# Side-chain swaps in an antibody Fv against C.MunI

The target is the bacterial control protein C.MunI: MNDIKIRFGNKLKKLRKEKTDLSQESFAAQIDLDRTYYSSIENGKRNVSLVNLEKISAGLGITLSELFSDIEKE

The starting Fv, numbered sequentially along each of VH and VL: VH: QVQLQESGPGLVAPSQSLSITCTVSGFSLTSHNVNWVRQPPGKGLEWLGMILSNGVISYNSALKSRLSISKDNSKSQVFLKMNSLHTDDTARYYCARTPFLAPYYWGQGTTLTVSS VL: DIVLTQSPASLSASVGETVTITCRASGNVGLALAWYQQKQGKSPQLLVYYIYYLADGVPSRFSGSGSGTQYSLKINSLQPDDFGSYYCQHYLYLIATFGGGTKLEIK

The two are predicted to dock like this:
């Protein structure tokens, strides 16, 4: 149940909605990521690469540290 | 090889409209975003707007009422239209592709002079 | 919208000197801060992206730094080819803004 991919995907969806007013498609386009690839990250189906994590954090306007904050809390 | 090339009218009278075309090669407009940036003579860079790979458009809020950006993916062209030109719109106009949340590949720019 | 304030507006320095140009943002931009060099009569060229990373072909005497709302571009050991204008830029939430520019004159 608490797979890291699922926990990260849920946090990412929340951050995208809170920090931006963008759909998955528009956010992925903004950061030069494939829409299907990005959607699979949010849905907990993809082990996202480190390079793409940096693109994601840049597009959210936060640090990598902030991107992963509280991920270990239940 | 990634290239962007602007073409426009060069000289336009005040109150008329501008149309500039950015023709791209080496990448697909369905996969990458394109920005428009201008620079008046002797002045700094001003972002005008962008069109995303998915067709979503964003504009500089101060110029939004006069700007229109569109593209034709099959022709590899991005279009900038600006209405109600003033002499202050005299500038070099650039299109640029944005990886890394920053315009990286730039065209050479095309000069627009607004004069009677 | 985020406003970027560059300082100084112009700067004179000698070959071999080290200079620092600053960019202050009206809000936190995270990693979304870049620097450009523009030589007279040419298109802008990306120097630094994501605050720190040098674009391809940029000499290591250039470096970017900063966090929060304060960012800097440092040029060590100025060369004659370094004169021109420098701009910071951010891009967040579909909005981009350039700083006002810094003109670097080699003396």
């Amino acid at each position: 149940m608490n797979d890291i991919k699922i926990r990260f995907g849920n946090k990412l969806k929340k951050l995208r909605k809170e920090k931006t007013d963008l759909s998955q498609e528009s956010f992925a386009a903004q950061i030069d990521l494939d829409r299907t690839y990005y959607s699979s990250i949010e849905n907990g189906k993809r082990n996202v690469s480190l390079v793409n994590l940096e693109k994601i954090s840049a597009g959210l306007g936060i640090t990598l540290s902030e991107l992963f904050s509280d991920i270990e809390k239940e | 090889q990634v290239q962007l090339q602007e073409s426009g009218p060069g000289l336009v009278a005040p109150s008329q409209s501008l149309s500039i075309t950015c023709t791209v090669s080496g990448f697909s407009l369905t996969s990458h975003n394109v920005n428009w940036v201008r620079q008046p003579p002797g002045k700094g860079l001003e972002w005008l707007g962008m069109i995303l790979s998915n067709g979503v458009i964003s504009y500089n809020s101060a110029l939004k009422s006069r700007l229109s950006i569109s593209k034709d993916n099959s022709k590899s062209q991005v279009f900038l239209k600006m209405n109600s030109l003033h002499t202050d719109d005299t500038a070099r106009y650039y299109c640029a592709r944005t990886p890394f949340l920053a315009p990286y590949y730039w065209g050479q720019g095309t000069t627009l002079t607004v004069s009677s | 919208d985020i406003v970027l304030t560059q300082s100084p507006a112009s700067l004179s320095a000698s070959v071999g000197e080290t200079v620092t140009i600053t960019c202050r943002a009206s809000g936190n931009v995270g990693l979304a801060l870049a620097w450009y060099q523009q030589k007279q009569g040419k298109s802008p060229q990306l120097l630094v992206y994501y605050i720190y990373y040098l674009a391809d072909g940029v000499p290591s005497r250039f470096s970017g730094s900063g966090s929060g709302t304060q960012y800097s571009l440092k040029i060590n050991s100025l060369q004659p080819d370094d004169f021109g204008s420098y701009y910071c830029q951010h891009y967040l939430y579909l909005i981009a803004t350039f700083g006002g520019g810094t003109k670097l004159e080699i003396k």

All structures and binding effects described here come from computational prediction, not from laboratory measurement.

## Candidate 1

VH V56->G removes a CDR-H2 side chain that only grazes target S26. Predicted affinity falls sharply, and the starting design remains the reference. The model finds no reliable binding pose. So slight a contact hardly explains this, but glycine may leave the loop too flexible.

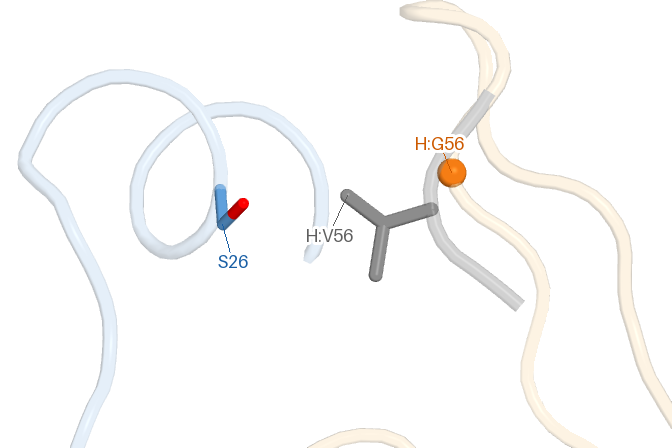
VH V56->G near target S26, with the old side chain gray, the new one orange and the target blue. Here and below, any dashes link polar atoms that lie close in one sampled model; only those that persist from model to model count as bonds in the text.

## Candidate 2

VL Y53->I replaces a CDR-L2 tyrosine that lies against target E54 and hydrogen-bonds to it. The variant is predicted to bind about equally well, and the reference stands. Isoleucine cannot form that bond and scarcely reaches E54, so the tyrosine's interaction appears dispensable.

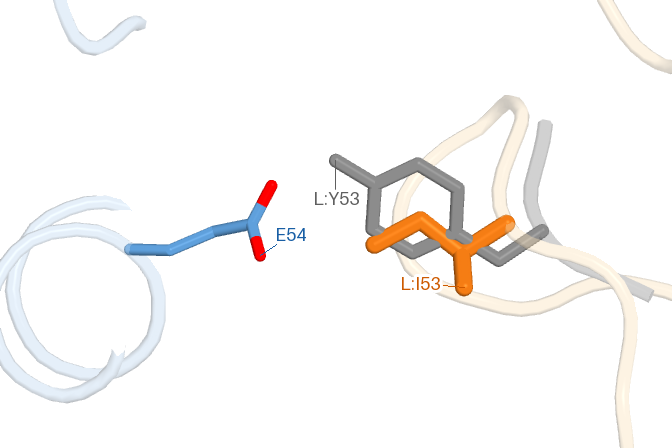
VL Y53->I beside target E54.

## Candidate 3

VH L52->H changes a leucine resting on target A29, while VH L101->I changes one nestled against target Q30, I31 and A58. Modelled binding deteriorates greatly, and both swaps are dropped. No dependable pose emerges. Histidine adds polarity at a nonpolar contact and isoleucine moves the branch point, so either could spoil the fit.

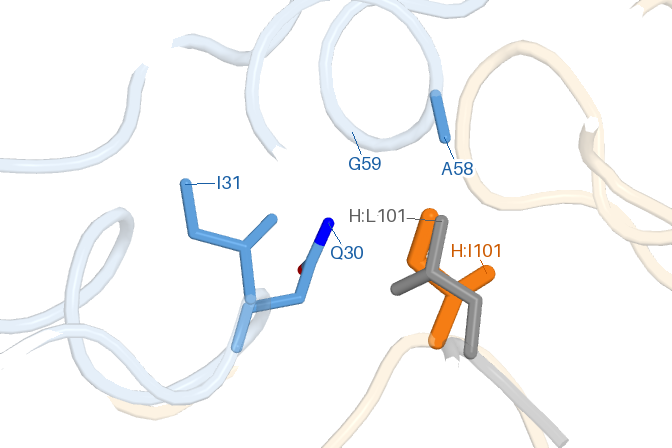
VH L101->I with target Q30, I31, A58 and G59.

## Candidate 4

VL L31->I alters a CDR-L1 leucine that contacts target A58. The swap is a predicted improvement for binding and enters the reference.

Isoleucine keeps the A58 contact, and its branching near the backbone may seat the loop better. Contacts with target Q30 also shift: VH L52 packs against it and VL Y91 gains a hydrogen bond, while VH L101 loses its packing there and VL L94 its backbone bond.

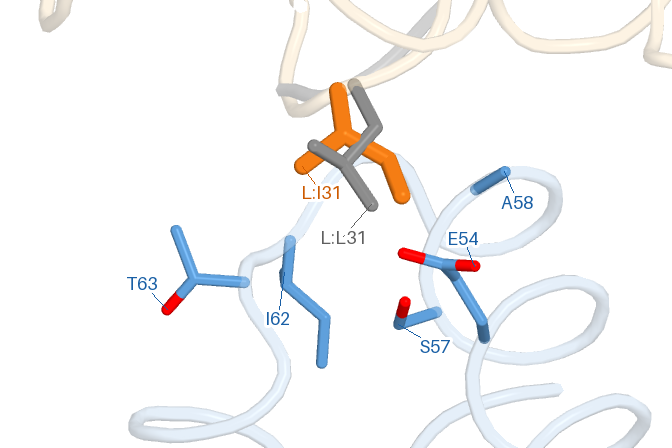
VL L31->I with target E54, S57 and A58.

## Candidate 5

VL Y53->R replaces the partner of target E54, and VL L94->I changes a CDR-L3 leucine lying on target L22 and Q30. Predicted affinity is severely compromised, so neither is kept. Arginine forms a salt bridge with E54, while isoleucine retains the packing and adds a backbone hydrogen bond to Q30. These apparently favorable contacts leave the loss unexplained.

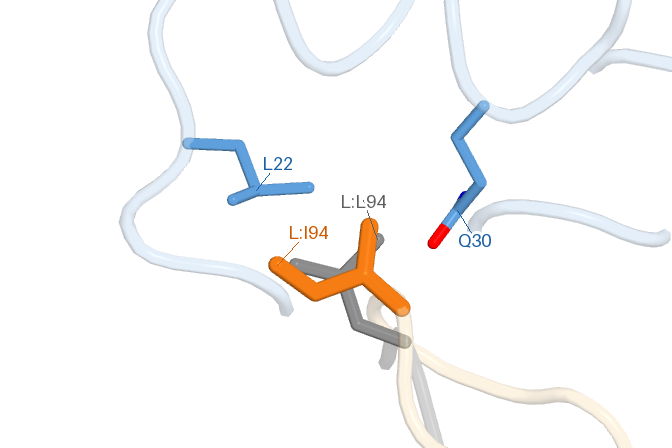
VL L94->I against target L22 and Q30.

## Candidate 6

VH T98->H changes a residue that brushes target D32. VL Y93->W enlarges a tyrosine that packs against target K19, T20 and L60 and hydrogen-bonds to the L60 backbone. This variant is expected to bind worse and is set aside.

Histidine makes no lasting contact. Tryptophan keeps K19 and T20 but leaves L60, bonding instead to target Q30 and the G59 backbone, and VH L101 slips from target A58 toward K55. The larger ring may displace the interface, although histidine could also contribute.

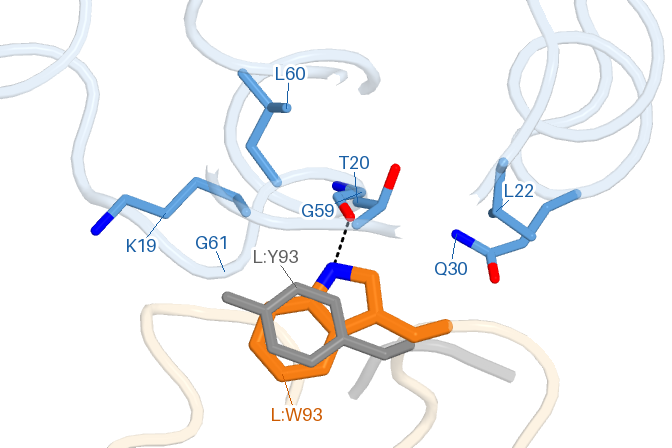
VL Y93->W among target K19, T20, Q30, G59 and L60.

## Candidate 7

VH S31->Y enlarges a residue at the fringe of target D32, VH N33->S shortens one hydrogen-bonded to the target A29 backbone, and VH L101->W replaces the leucine on target I31 and A58. Computed binding deteriorates steeply, leaving the reference unchanged. The pose becomes uncertain. Crowding by the rings or loss of the asparagine's bond could be responsible.

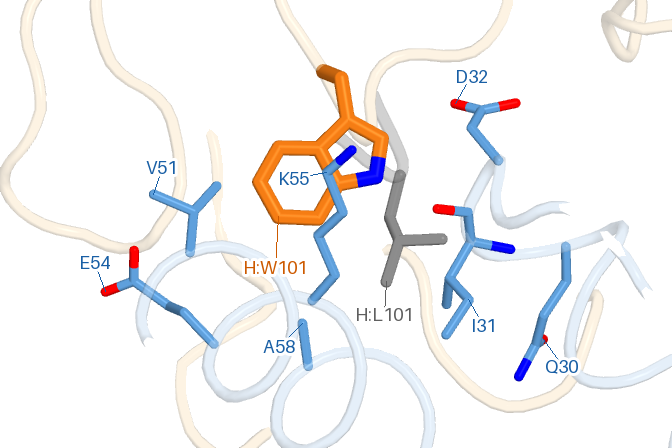
VH L101->W overlaid on the reference pose, near target Q30, I31, K55 and A58.

## Candidate 8

VL Y50->R replaces a ring lying across target E54 and A58, and VL L94->V shortens the side chain on target L22 and Q30. Together they are a major predicted setback and are discarded. The model cannot place the Fv with confidence. Both swaps plausibly sacrifice nonpolar packing, but their effects cannot be separated.

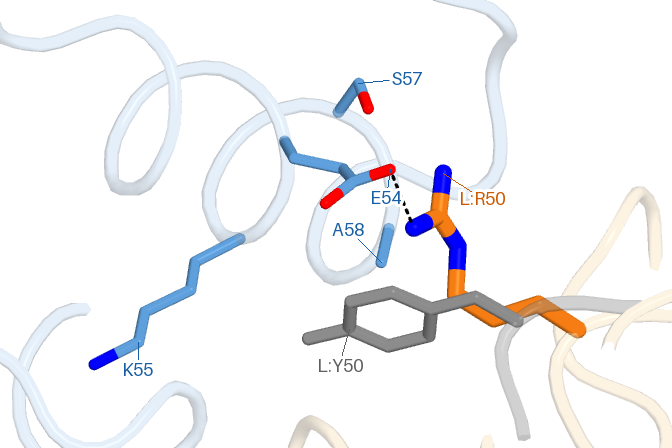
VL Y50->R near target E54, K55, S57 and A58.

## Candidate 9

VL A96->Y enlarges a CDR-L3 residue with no persistent target contact. Predicted affinity drops heavily, and alanine stays. Tyrosine does not engage the target either, though VH H32 gains a hydrogen bond to target D32. The ring may crowd the Fv's own loops.

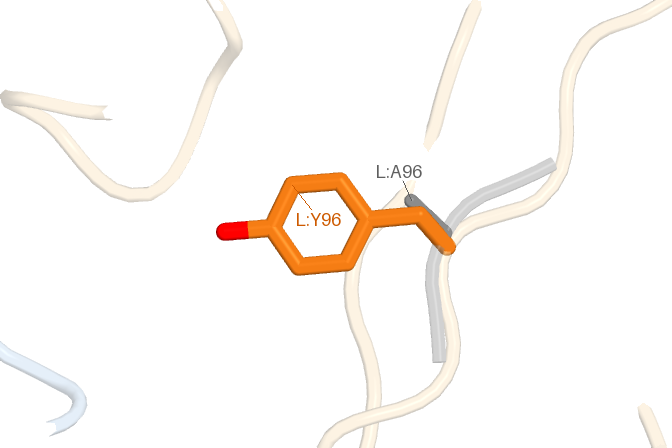
VL A96->Y, with no target residue close enough to show.

## Candidate 10

VH S53->R and VH F100->N replace residues that skim target A29 and D32, respectively. VH N54->D changes one that packs against target E25 and hydrogen-bonds to S26. The variant is predicted to bind better and becomes the reference.

Arginine lies along A29 and bonds to the target L33 backbone, while the VH N100 backbone bonds to D32. Aspartate keeps the S26 bond and adds one to its backbone, although it brings negative charge close to E25. The added bonds probably outweigh that repulsion, but no single swap can take the credit.

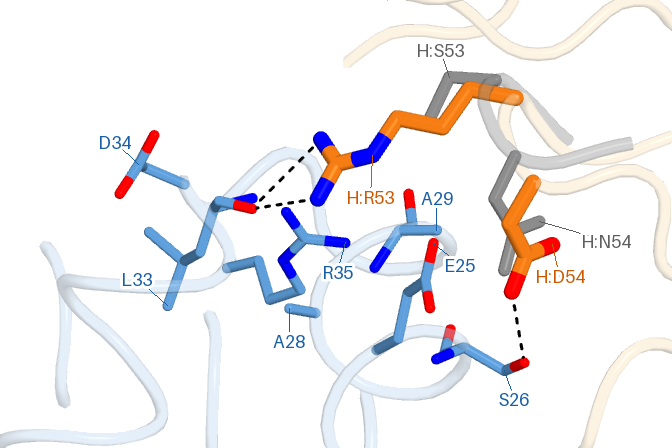
VH N54->D and VH S53->R with target E25, S26, A29 and L33.

## Candidate 11

VH T98->S and VH P99->E alter neighboring CDR-H3 residues at the edge of target D32. Modelled binding improves, and both join the reference.

The new residues remain just as peripheral. VH L52 and VL L94 lose their packing on target Q30, and VH D54 loses its bond to the target S26 backbone. Contacts therefore do not account for the gain, though replacing proline might let the loop settle more comfortably.

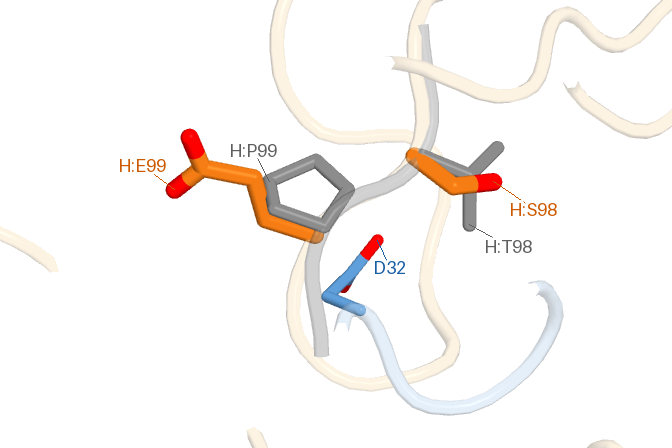
VH T98->S and VH P99->E near target D32.

## Candidate 12

VH A102->P and VH P103->L change residues that make no stable target contact, while VL Y91->L replaces a tyrosine that packs against and hydrogen-bonds to target Q30. The combination is a predicted setback and is not retained.

Leucine hardly reaches Q30. VH N100 loses its bond to target D32, VH L101 leaves target I31, and VH E99 approaches the like-charged D32. Moving the proline may reshape CDR-H3, a cost that new VL contacts with target G61 apparently cannot offset.

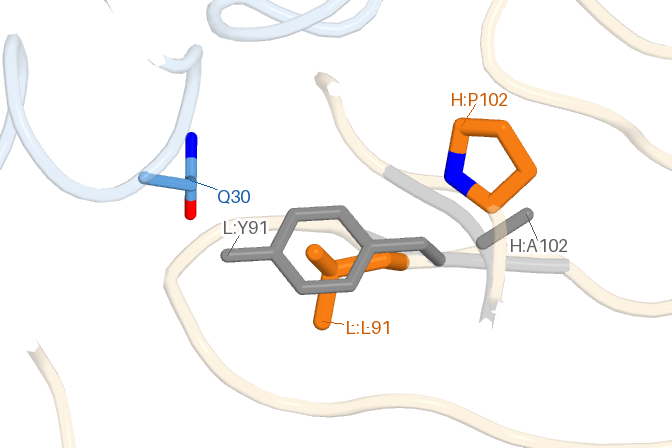
VL Y91->L and VH A102->P, shown with target Q30.

## Candidate 13

VH I57->T changes a CDR-H2 residue that stays clear of the target. Predicted affinity is essentially unaltered, and the reference keeps isoleucine. Threonine also makes no regular contact, and its similar branching probably preserves the local structure.

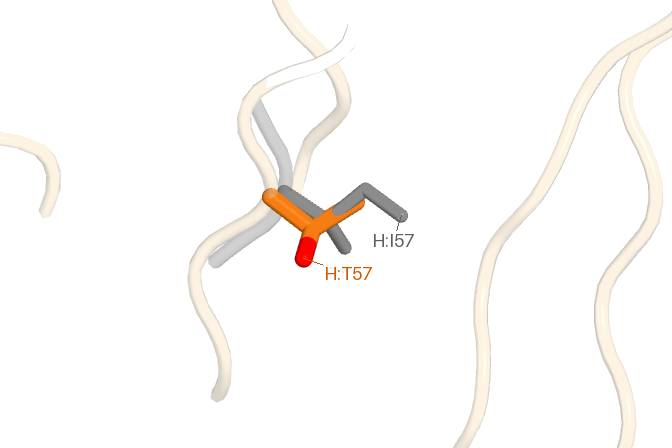
VH I57->T, with no target residue near enough to draw.

## Candidate 14

VH L101->R replaces the leucine that now contacts target Q30, I31 and A58. The variant is expected to bind far worse and is rejected. Arginine keeps those contacts and extends to target G59, but VL Y91 loses its hold on Q30. Here the swap stands alone, and the likely cost is a long, charged side chain in a snug, largely nonpolar site.

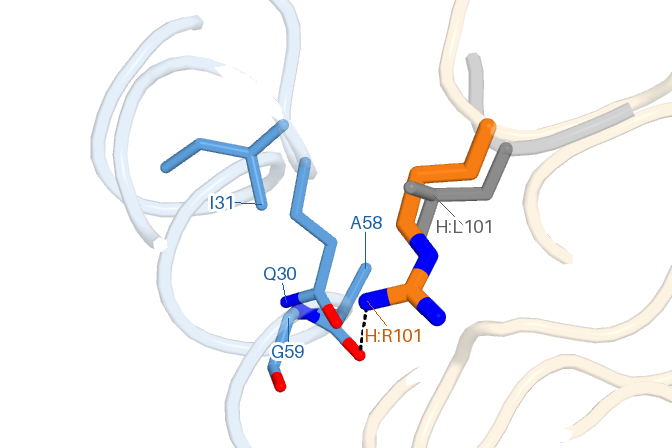
VH L101->R against target Q30, I31, A58 and G59.

## Candidate 15

VL Y53->K changes the tyrosine bonded to target E54, and VL Y93->P removes the ring spanning target K19, T20 and L60. Computed binding deteriorates, so the reference holds.

Lysine forms a salt bridge with E54. Proline touches target T20, G59 and L60 but loses K19 and the bond to the L60 backbone, while VL Y91 disengages from target Q30. These losses may outweigh an exposed ion pair.

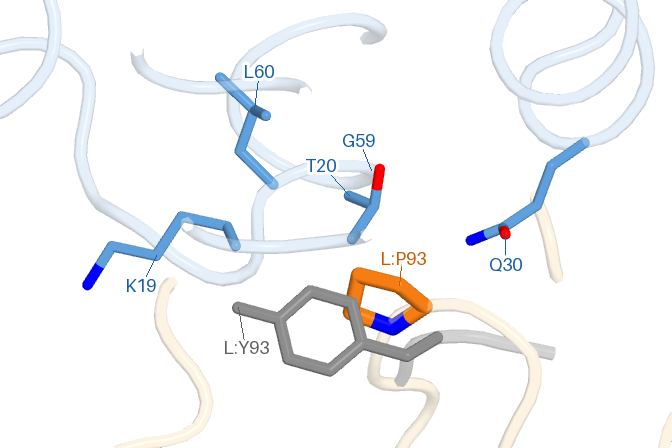
VL Y93->P with target K19, T20, G59 and L60.

## Candidate 16

VL A96->Y, at a position still out of contact with the target, is now applied to the updated reference. It is again a large predicted setback and is dropped. Tyrosine stays off the target, yet VH N100 loses its bond to target D32 and VL Y91 leaves target Q30. This pattern suggests that bulk here disturbs the surrounding loops.

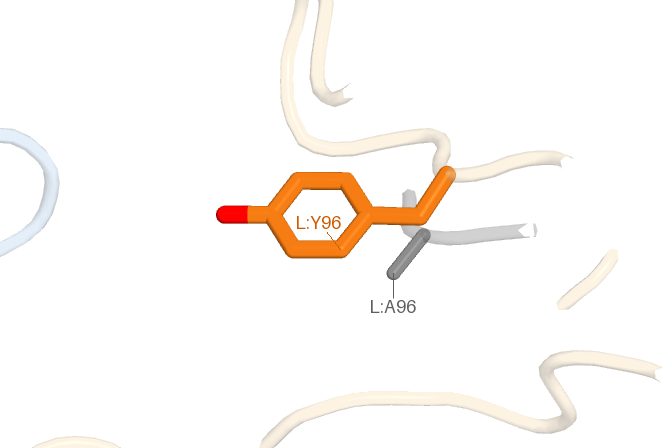
VL A96->Y, with no target residue within drawing range.

## Candidate 17

VH D54->Q neutralizes the residue contacting target E25 and S26, VL G30->T adds a side chain at the margin of target G61, and VL Y91->N replaces the partner of target Q30. Predicted affinity is little changed, and the reference stays.

Glutamine keeps the E25 packing and S26 bond without the repulsion, and threonine packs against G61. Asparagine loses Q30, although VL L94 regains it. Gains and losses may cancel.

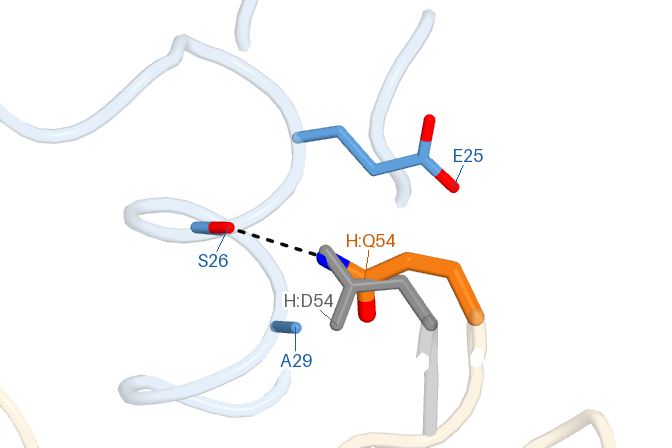
VH D54->Q with target E25, S26 and A29.

## Candidate 18

VH D54->Y replaces the residue beside target E25 and bonded to S26, VL Y53->H changes the ring on target E54, and VL L94->I alters the leucine on target L22. The variant is predicted to bind much worse and is not adopted.

Tyrosine packs against target E25, A29 and R35 but loses the S26 bond, and VH R53 trades its target L33 backbone bond for a salt bridge with D32. Histidine preserves the E54 interactions, while isoleucine keeps L22 and adds target Q30. The rearranged CDR-H2 is a suspect, as is VL L94->I, shared with candidate 5.

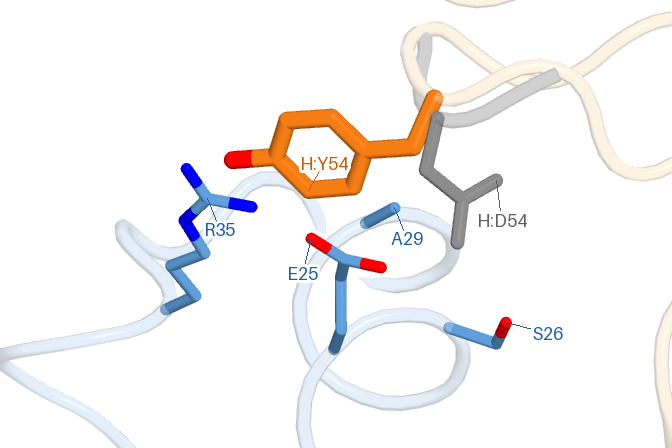
VH D54->Y with target E25, S26, A29 and R35.

## The best design and what the target favors

Candidate 11 is the best design, with a confidently modelled interface and predicted binding far better than the start. It carries VL L31->I together with VH S53->R, N54->D, T98->S, P99->E and F100->N.

Final sequences: VH: QVQLQESGPGLVAPSQSLSITCTVSGFSLTSHNVNWVRQPPGKGLEWLGMILRDGVISYNSALKSRLSISKDNSKSQVFLKMNSLHTDDTARYYCARSENLAPYYWGQGTTLTVSS VL: DIVLTQSPASLSASVGETVTITCRASGNVGIALAWYQQKQGKSPQLLVYYIYYLADGVPSRFSGSGSGTQYSLKINSLQPDDFGSYYCQHYLYLIATFGGGTKLEIK

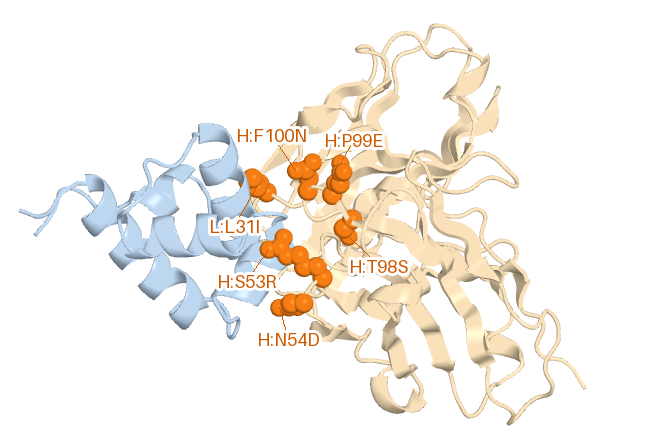
The final complex, with the target pale blue, the Fv pale orange and the changed side chains as orange spheres.

The predictions favor close nonpolar packing around target I31 and A58, with leucine at VH 101, isoleucine at VL 31 and tyrosine at VL 50. Tyrosine at VL 93 covers target K19, T20 and L60, and leucine at VL 94 covers L22. Every candidate replacing VH L101 or VL Y50, Y93 or L94 fares worse in the model, though usually alongside other swaps.

Around target S26 to L33, the favored design pairs VH L52 packing with hydrogen bonds from VH N33, R53, D54 and the N100 backbone. VH 54 appears to suit a polar side chain that can bond to S26. The tyrosines at VL 53 and 91 engage target E54 and Q30 but seem more replaceable.

The predictions disfavor charge at VH 101, glycine at VH 56 and bulk at VL 96, and no candidate forming a salt bridge to target E54 comes out ahead. Added contacts appear useful only when the loops that present them stay well seated.